User: The target is 1,6-anhydro-N-acetylmuramyl-L-alanine amidase AmpD.

Target sequence: MTTPNINNGWLPQAQHRESPHADERPDANDISVLVVHGISLPAGEFGGPYIDDLFMGTLDTSAHPDFAVLEGLRVSAHCLIRRDGELIQYVPFHRRAWHAGRSHYCGRRRCNDFTIGIELEGTDHQPYTNEQYQRLAEVARQLIEYYPGLTRRRIVGHEHIAPVRKTDPGPAFDWQRFHQLLSKKV

Starting minibinder sequence: RDDELENSKIVDNDADLEAFLKKYNITISKEDGGKFKVKLPDGKSIVINYIKDFDGDRQFFIFLYDERD

Predicted structure:
């Protein structure tokens, strides 16, 4: 028996940590855009527990001076890809994660409603890792195969749906490299 | 609705971007940090950025926004 590509909205290869920061999509059949984000918490630091804590709603905002502005913030992504390519999934894809904020895509507002959000641990200016590119391409191929509304031309950065407010994944993310990996499925 | 400037629009190549700019009489400056920015007389602005595909084609993301908000 083969493992399903996506099982009830979950990637079988991911570590699953179901987040309370999720709700119903207005139309669970309209999953049509992948939004790539960049995140580091604290800013510029990698490997700590704080991104997971943020998305799980358990962040101790007293743990670091930079976290005070995060008090009461309720956000999540569907997935996180850490620097070594570790993949964690917080929200099944048929449910709405809270990742886009005030956003627009092709004239549509409220991008959380119809998008999948994947966070890459990183910054706007440090190169993303080989492991992150490979993992993102693997996951993107699975999503395109499973969701008929999602194509390789509907994969964008947070900066492309909220360009005034957000800058991620920024110049450090090599879109051409990503698309080359996506087209070369192994 | 395809001919109207919405809050956001996607244009799939350089030639289509040139047609869009000509249609709306928009002049853009040189690219700065992977983006083009244009201030409009009514206090609104246009930001254009892009994603380059594996074969060199560019998909452009055109945003109209109000700087006063």
């Amino acid at each position: 028996m083969t493992t399903p590509n996506i099982n009830n909205g979950w990637l079988p290869q991911a570590q699953h940590r179901e987040s309370p920061h999720a709700d119903e999509r207005p139309d669970a059949n309209d999953i049509s855009v992948l939004v790539v984000h960049g995140i580091s918490l604290p800013a510029g630091e990698f490997g700590g527990p704080y991104i997971d804590d943020l998305f799980m709603g358990t962040l101790d905002t007293s743990a670091h001076p930079d976290f005070a502005v995060l008090e009461g913030l309720r956000v999540s992504a569907h997935c996180l890809i850490r620097r070594d390519g570790e993949l964690i999934q917080y929200v099944p894809f048929h449910r709405r994660a809270w990742h886009a904020g005030r956003s627009h895509y092709c004239g549509r507002r409220r991008c959380n409603d119809f998008t999948i959000g994947i966070e890459l641990e990183g910054t706007d200016h440090q190169p993303y890792t080989n492991e992150q590119y490979q993992r993102l391409a693997e996951v993107a191929r699975q999503l395109i195969e499973y969701y008929p509304g999602l194509t390789r031309r509907r994969i964008v950065g947070h900066e492309h749906i909220a360009p005034v407010r957000k800058t991620d994944p920024g110049p450090a993310f090599d879109w051409q490299r990503f698309h080359q990996l996506l087209s070369k499925k192994v | 609705r395809d001919d109207e400037l919405e809050n956001s629009k996607i244009v799939d190549n350089d030639a289509d971007l040139e047609a869009f700019l000509k249609k709306y009489n928009i002049t853009i400056s040189k690219e700065d940090g992977g983006k083009f920015k244009v201030k409009l007389p009514d206090g609104k602005s246009i930001v254009i950025n892009y994603i380059k595909d594996f074969d060199g084609d560019r998909q452009f993301f055109i945003f109209l926004y109000d700087e006063r908000d």

Reply: The structures and the effect of every mutation are inferred from computer predictions, not measured.

User: Binder Lys52 only grazes the target's Trp175, Gln176 and His179. What does p.Lys52Ile do?

Reply: Predicted affinity is far lower than for the starting design, which remains the baseline. The mutant has no reliable binding position, and the lysine's faint contacts do not explain so large a loss.

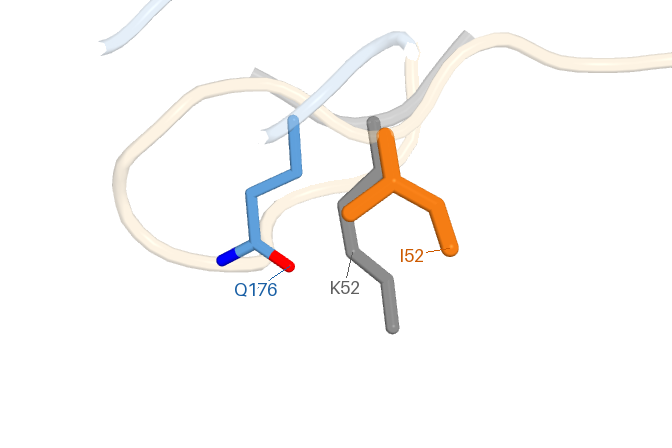
The p.Lys52Ile site by target Gln176, with the old side chain gray, the new one orange and target residues blue. These views use one predicted model apiece and draw its polar contacts as dashes; the description keeps to bonds found in a majority of the models.

User: Binder Phe61 rests against target Val156 and His160. How does p.Phe61Asp fare?

Reply: It ranks far lower, with no dependable docking arrangement. A short, charged aspartate probably cannot cover the surface that the large nonpolar ring does.

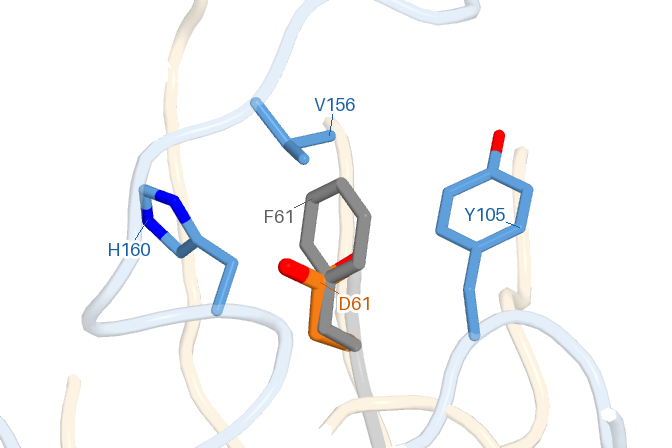
The p.Phe61Asp mutant laid onto the baseline pose, with target Tyr105, Val156 and His160.

User: What if p.Phe61Asp comes with p.Asn49Ile, where the binder's asparagine touches target His160?

Reply: Predicted binding is again greatly reduced, and the binder's placement is uncertain. Since p.Phe61Asp does this alone, the pair says little about isoleucine at 49.

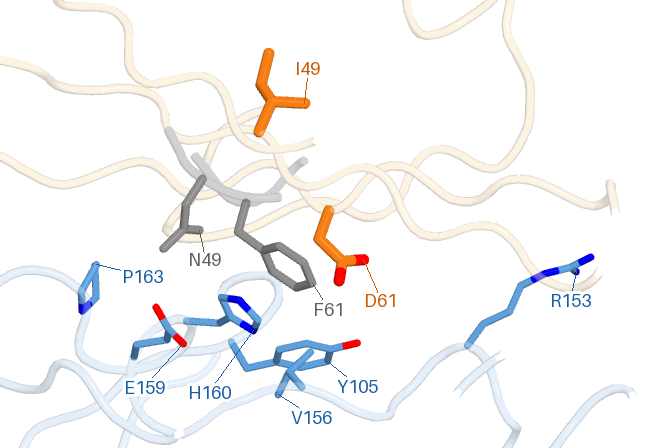
The p.Phe61Asp and p.Asn49Ile sites among target Tyr105, Arg153, Val156, Glu159, His160 and Pro163.

User: Binder Lys35, in a loop, brushes target Pro163. What about p.Lys35Thr?

Reply: Predicted binding is essentially unchanged, so the baseline stays. The threonine makes no lasting target contact, while binder Phe54 picks up target Ser183. The lysine seems to contribute little here.

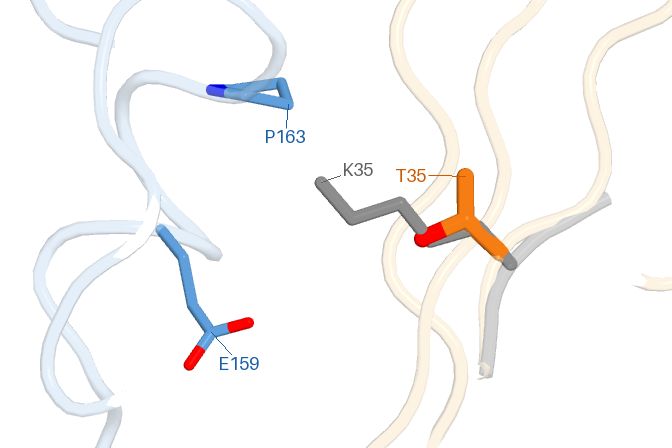
The p.Lys35Thr site near target Glu159 and Pro163.

User: Binder Ile51 sits against target Val156, His160 and Trp175. What happens with p.Ile51Phe?

Reply: It is expected to hurt badly, and no convincing complex emerges. Both residues are hydrophobic, so shape is the likely issue: a rigid ring may not fit where the branched isoleucine does.

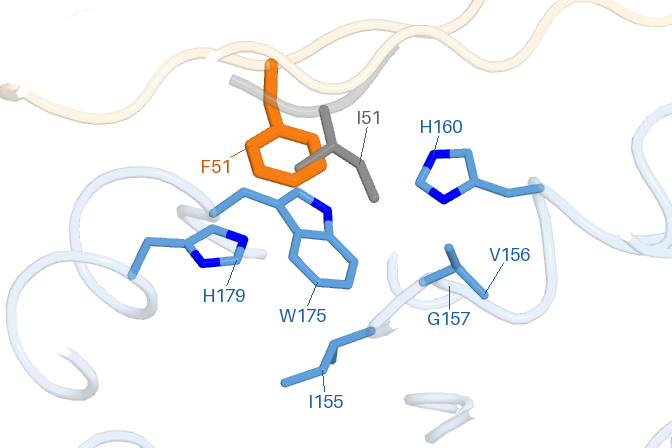
The p.Ile51Phe site with target Ile155, Val156, Gly157, His160, Trp175 and His179.

User: Back at binder Asn49, against target His160, what does p.Asn49Asp do?

Reply: It ranks about level with the baseline and is not kept. The similarly sized aspartate still touches His160. It also lies near the like charge of target Glu159, apparently at little cost.

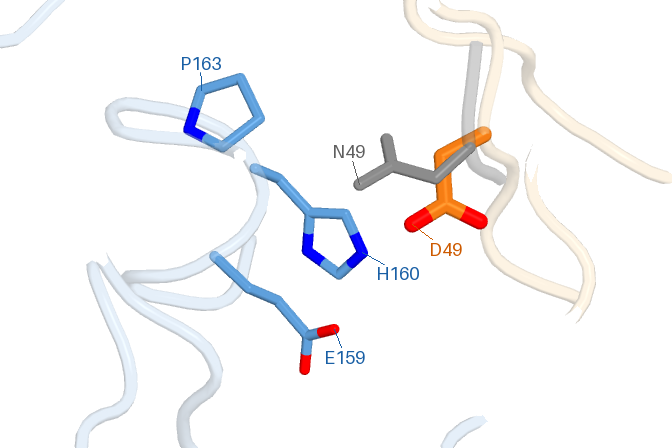
The p.Asn49Asp site beside target Glu159, His160 and Pro163.

User: Binder Asp53 forms salt bridges with target Arg152 and Arg153. How about p.Asp53Thr together with p.Phe61Met, which replaces the ring on target Val156 and His160?

Reply: Predicted affinity is much lower, with no trustworthy pose. The mutant gives up both a negative charge and an aromatic ring, and either loss could be responsible.

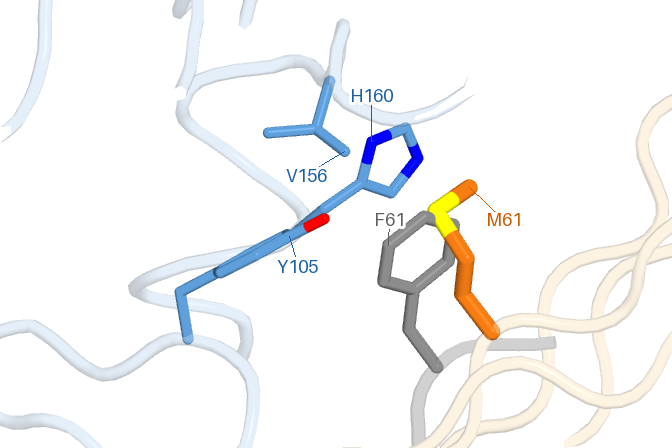
The p.Phe61Met site with target Tyr105, Val156 and His160.

User: Binder Phe54 contacts target Arg152, His179 and Gln180, and its backbone hydrogen bonds to Gln176. What if p.Phe54Leu joins p.Lys52Met, at the lightly touching lysine?

Reply: This mutant ranks lower. Met52 lies against target Gln176, but Leu54 retains only Gln180. Binder Asp53 gains a backbone hydrogen bond to Gln176 and loses its Arg152 salt bridge. Thinner contact around this loop may explain the drop, though neither mutation is isolated.

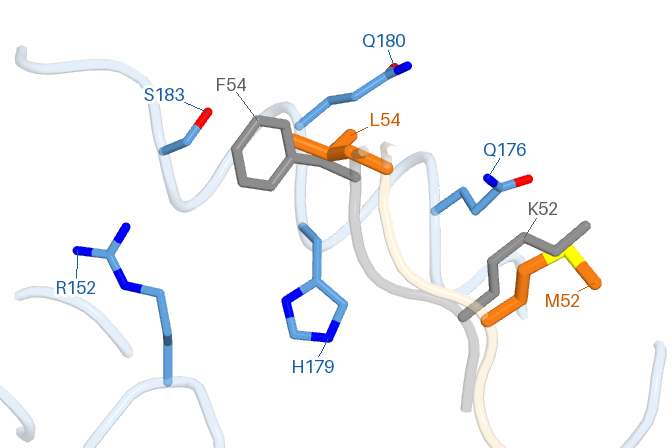
The p.Phe54Leu and p.Lys52Met sites with target Arg152, Gln176, His179, Gln180 and Ser183.

User: And p.Asp53Glu, at the binder aspartate paired with target Arg152 and Arg153?

Reply: Predicted binding is sharply reduced, and the binder cannot be placed with confidence. The charge is preserved, so the extra length may be what this spot cannot accommodate.

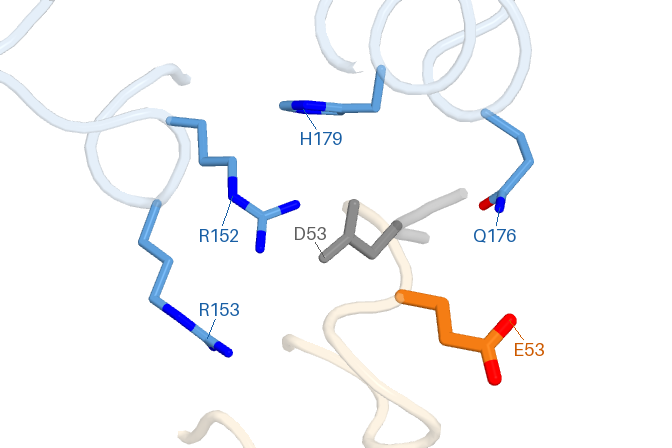
The p.Asp53Glu site with target Arg152, Arg153, Gln176 and His179.

User: Binder Gln59 hydrogen bonds to the backbone of target Arg153. What comes of p.Gln59Leu with p.Lys52Arg, at the lysine skimming target Trp175, Gln176 and His179?

Reply: The pair is expected to hurt greatly and leaves the docking unresolved. Leucine's side chain cannot make that hydrogen bond, but the bulkier arginine could also be at fault.

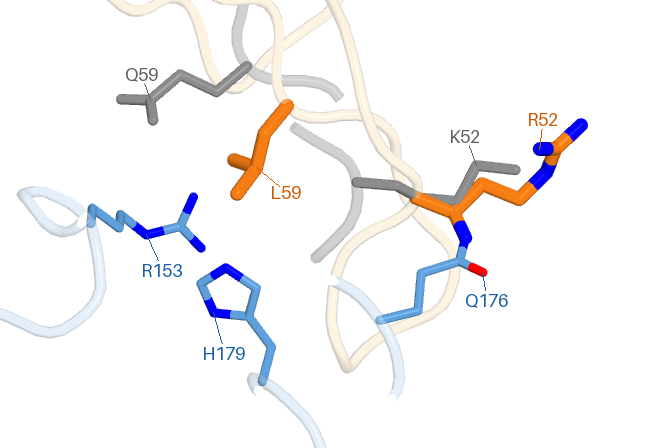
The p.Lys52Arg and p.Gln59Leu sites with target Arg153, Gln176 and His179.

User: Binder Asn7 lightly touches target His104 and Arg109. How does p.Asn7Leu fare with p.Phe61Ala, at the ring on target Val156 and His160?

Reply: It ranks far lower, without a credible binding position. Alanine probably leaves a gap, which fits the other mutants lacking Phe61, although a role for Leu7 cannot be excluded.

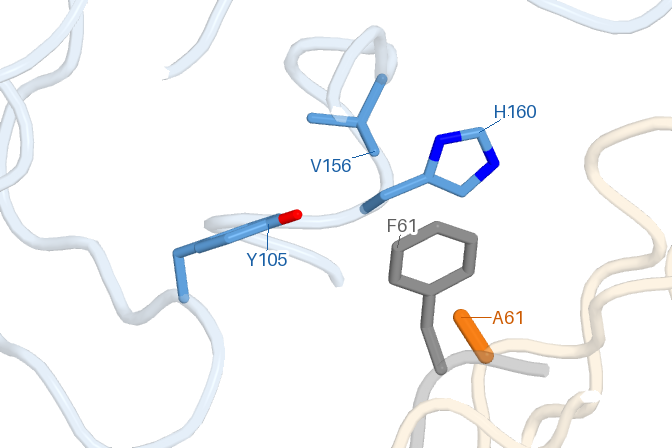
The p.Phe61Ala site with target Tyr105, Val156 and His160.

User: Binder Asp12 has a salt bridge to target Arg153, and binder Gly33 has no steady target contact. What do p.Asp12Glu and p.Gly33Asp do together?

Reply: Predicted affinity is higher, and this mutant becomes the baseline. Glu12 keeps the salt bridge and adds a hydrogen bond from its backbone to Arg153. Asp33 grazes target Pro171, and binder Asn7 settles against target His104. The longer acid may suit the arginine better, but the credit cannot be divided between the mutations.

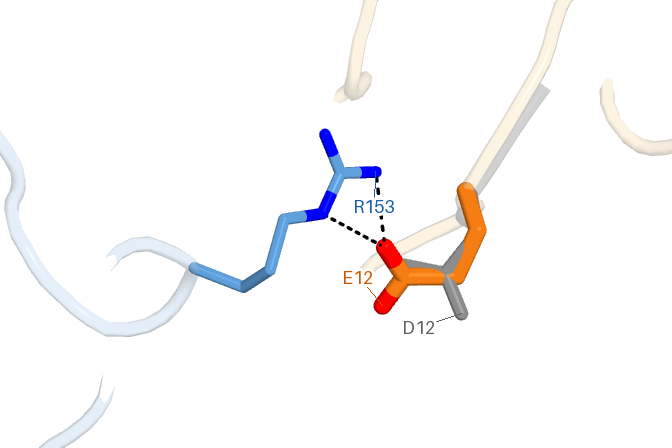
The p.Asp12Glu site beside target Arg153.

User: Binder Phe63 lies on target His104 and Pro163. What about p.Phe63His?

Reply: Predicted binding is improved, so the mutation joins the baseline. His63 rests on target Ile161 and Pro163. The backbones of binder Tyr50 and Asp53 gain hydrogen bonds to target His160 and Gln176 respectively, and Asp53 meets His179. Binder Asn7 loses target His104, Ser8 its bond to Cys106, and Phe54 its contact with Arg152. A smaller, more polar ring may let the binder seat itself better.

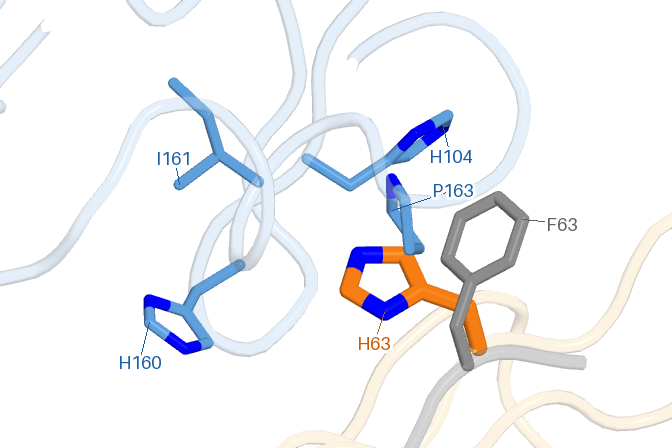
The p.Phe63His site with target His104, His160, Ile161 and Pro163.

User: Binder Asp53 now touches and hydrogen bonds to target His179, with its backbone bonded to Gln176, while Phe54 contacts His179 and Gln180. How do p.Asp53Thr and p.Phe54Leu fare together?

Reply: Predicted affinity is about the same, and neither is kept. Thr53 touches His179 without those hydrogen bonds, and Leu54 keeps both contacts. Binder Ser8 regains its bond to target Cys106, while His63 loses Ile161. Asp53 has no salt bridges in this baseline, which may make it easier to replace.

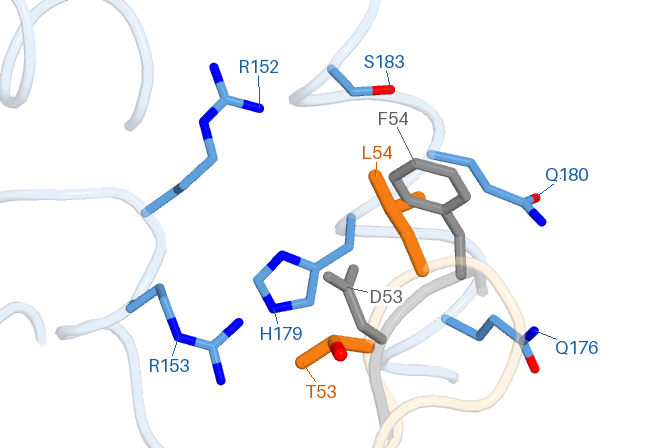
The p.Phe54Leu and p.Asp53Thr sites with target Arg152, Arg153, Gln176, His179, Gln180 and Ser183.

User: Binder Lys52 now rests against target Gln176. What does p.Lys52Ile do on this baseline?

Reply: It ranks lower. Ile52 keeps that contact and adds a hydrogen bond between the two backbones. Binder Ser8 and Phe54 gain bonds too, but Glu12 loses its backbone bond to target Arg153, and Asp53 its backbone bond to Gln176 and its packing against His179. Isoleucine hurts on both baselines, perhaps by disturbing its neighbors, though the contacts give no clear cause.

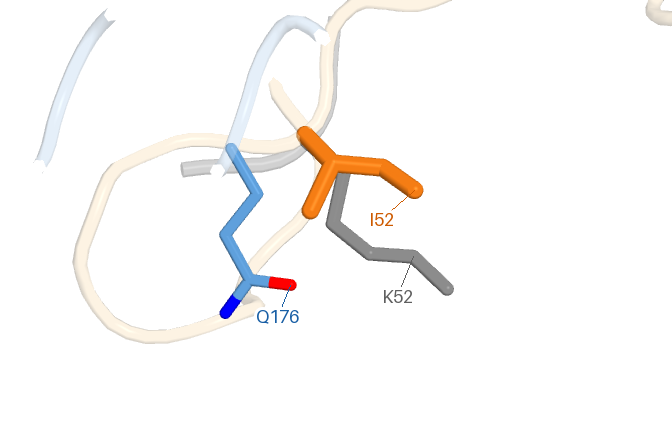
The p.Lys52Ile site next to target Gln176.

User: What about p.Lys52Tyr with p.Gln59Asp, replacing the binder residues that meet target Gln176 and the Arg153 backbone?

Reply: Predicted binding is greatly reduced, and no reliable arrangement appears. Aspartate may be too short to replace glutamine's hydrogen bond, or tyrosine may fit poorly at 52.

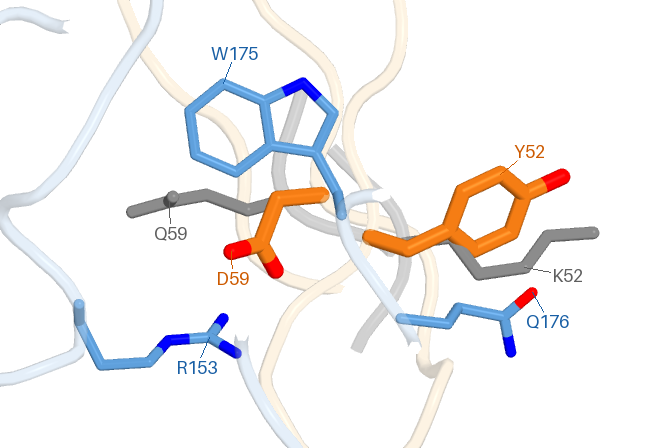
The p.Lys52Tyr and p.Gln59Asp mutant laid onto the baseline pose, with target Arg153, Trp175 and Gln176.

User: Binder Phe54 lies against target His179 and Gln180. What does p.Phe54Met do?

Reply: It is expected to help, and it enters the baseline. Met54 keeps both contacts, reaches target Ser183, and hydrogen bonds through its backbone to Gln176 and Gln180. Binder Ser8 recovers its bond to target Cys106, while Lys52 and Asp53 lose their Gln176 contacts and Asp53 no longer packs against His179. Flexible, unbranched methionine may follow this target helix better than phenylalanine or leucine.

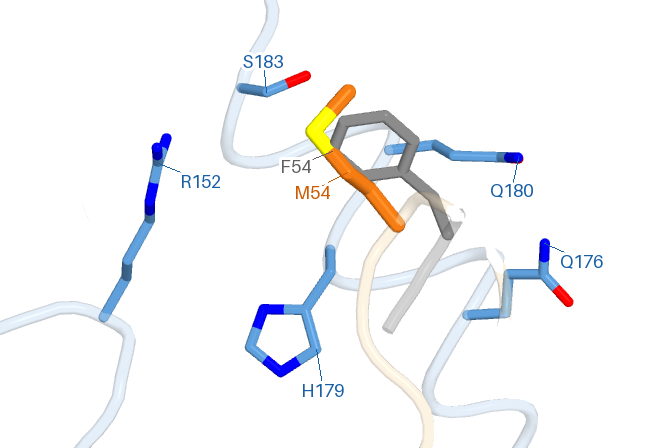
The p.Phe54Met site with target Arg152, Gln176, His179, Gln180 and Ser183.

User: Which design comes out best?

Reply: The one carrying p.Asp12Glu, p.Gly33Asp, p.Phe63His and p.Phe54Met. It ranks far higher than the start, and its interface is predicted with confidence.

Final sequence: RDDELENSKIVENDADLEAFLKKYNITISKEDDGKFKVKLPDGKSIVINYIKDMDGDRQFFIHLYDERD

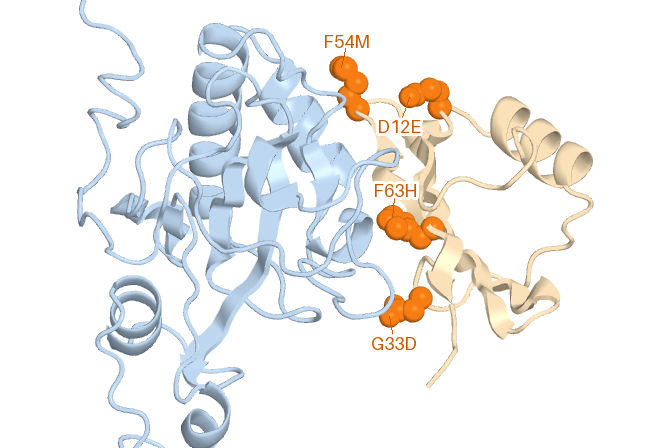
The whole final complex, with the target pale blue, the binder pale orange and the side chains that differ from the start as orange spheres.

User: What does this target want from a binder?

Reply: The predictions favor a hydrophobic center, with binder Ile51 and Phe61 covering target Val156 and His160, and Ile51 also reaching Trp175. On one side, they favor methionine at binder 54 along the target helix bearing Gln176, His179, Gln180 and Ser183. On the other, they favor histidine at binder 63, which in the final design touches target Ile161 and Pro163 and hydrogen bonds to the His104 backbone.

An acid at binder 12 pairs with target Arg153, with glutamate favored in the company of Asp33. Binder Ser8 bonds to the backbone of target Cys106 and Gly107, Ile10 lies on Tyr105 and Cys106, Val47 on Pro163, and Tyr65 on Val164, though these four binder positions are untested. Thr35 and Asp49 each appear tolerated in the starting design.

The predictions argue against phenylalanine at binder 51, aspartate at 61, isoleucine at 52 and, on the starting design, glutamate at 53. Every mutant that replaces Phe61, Lys52 or Gln59 ranks lower, so keeping them is the safer choice, although Gln59 only ever changes together with Lys52.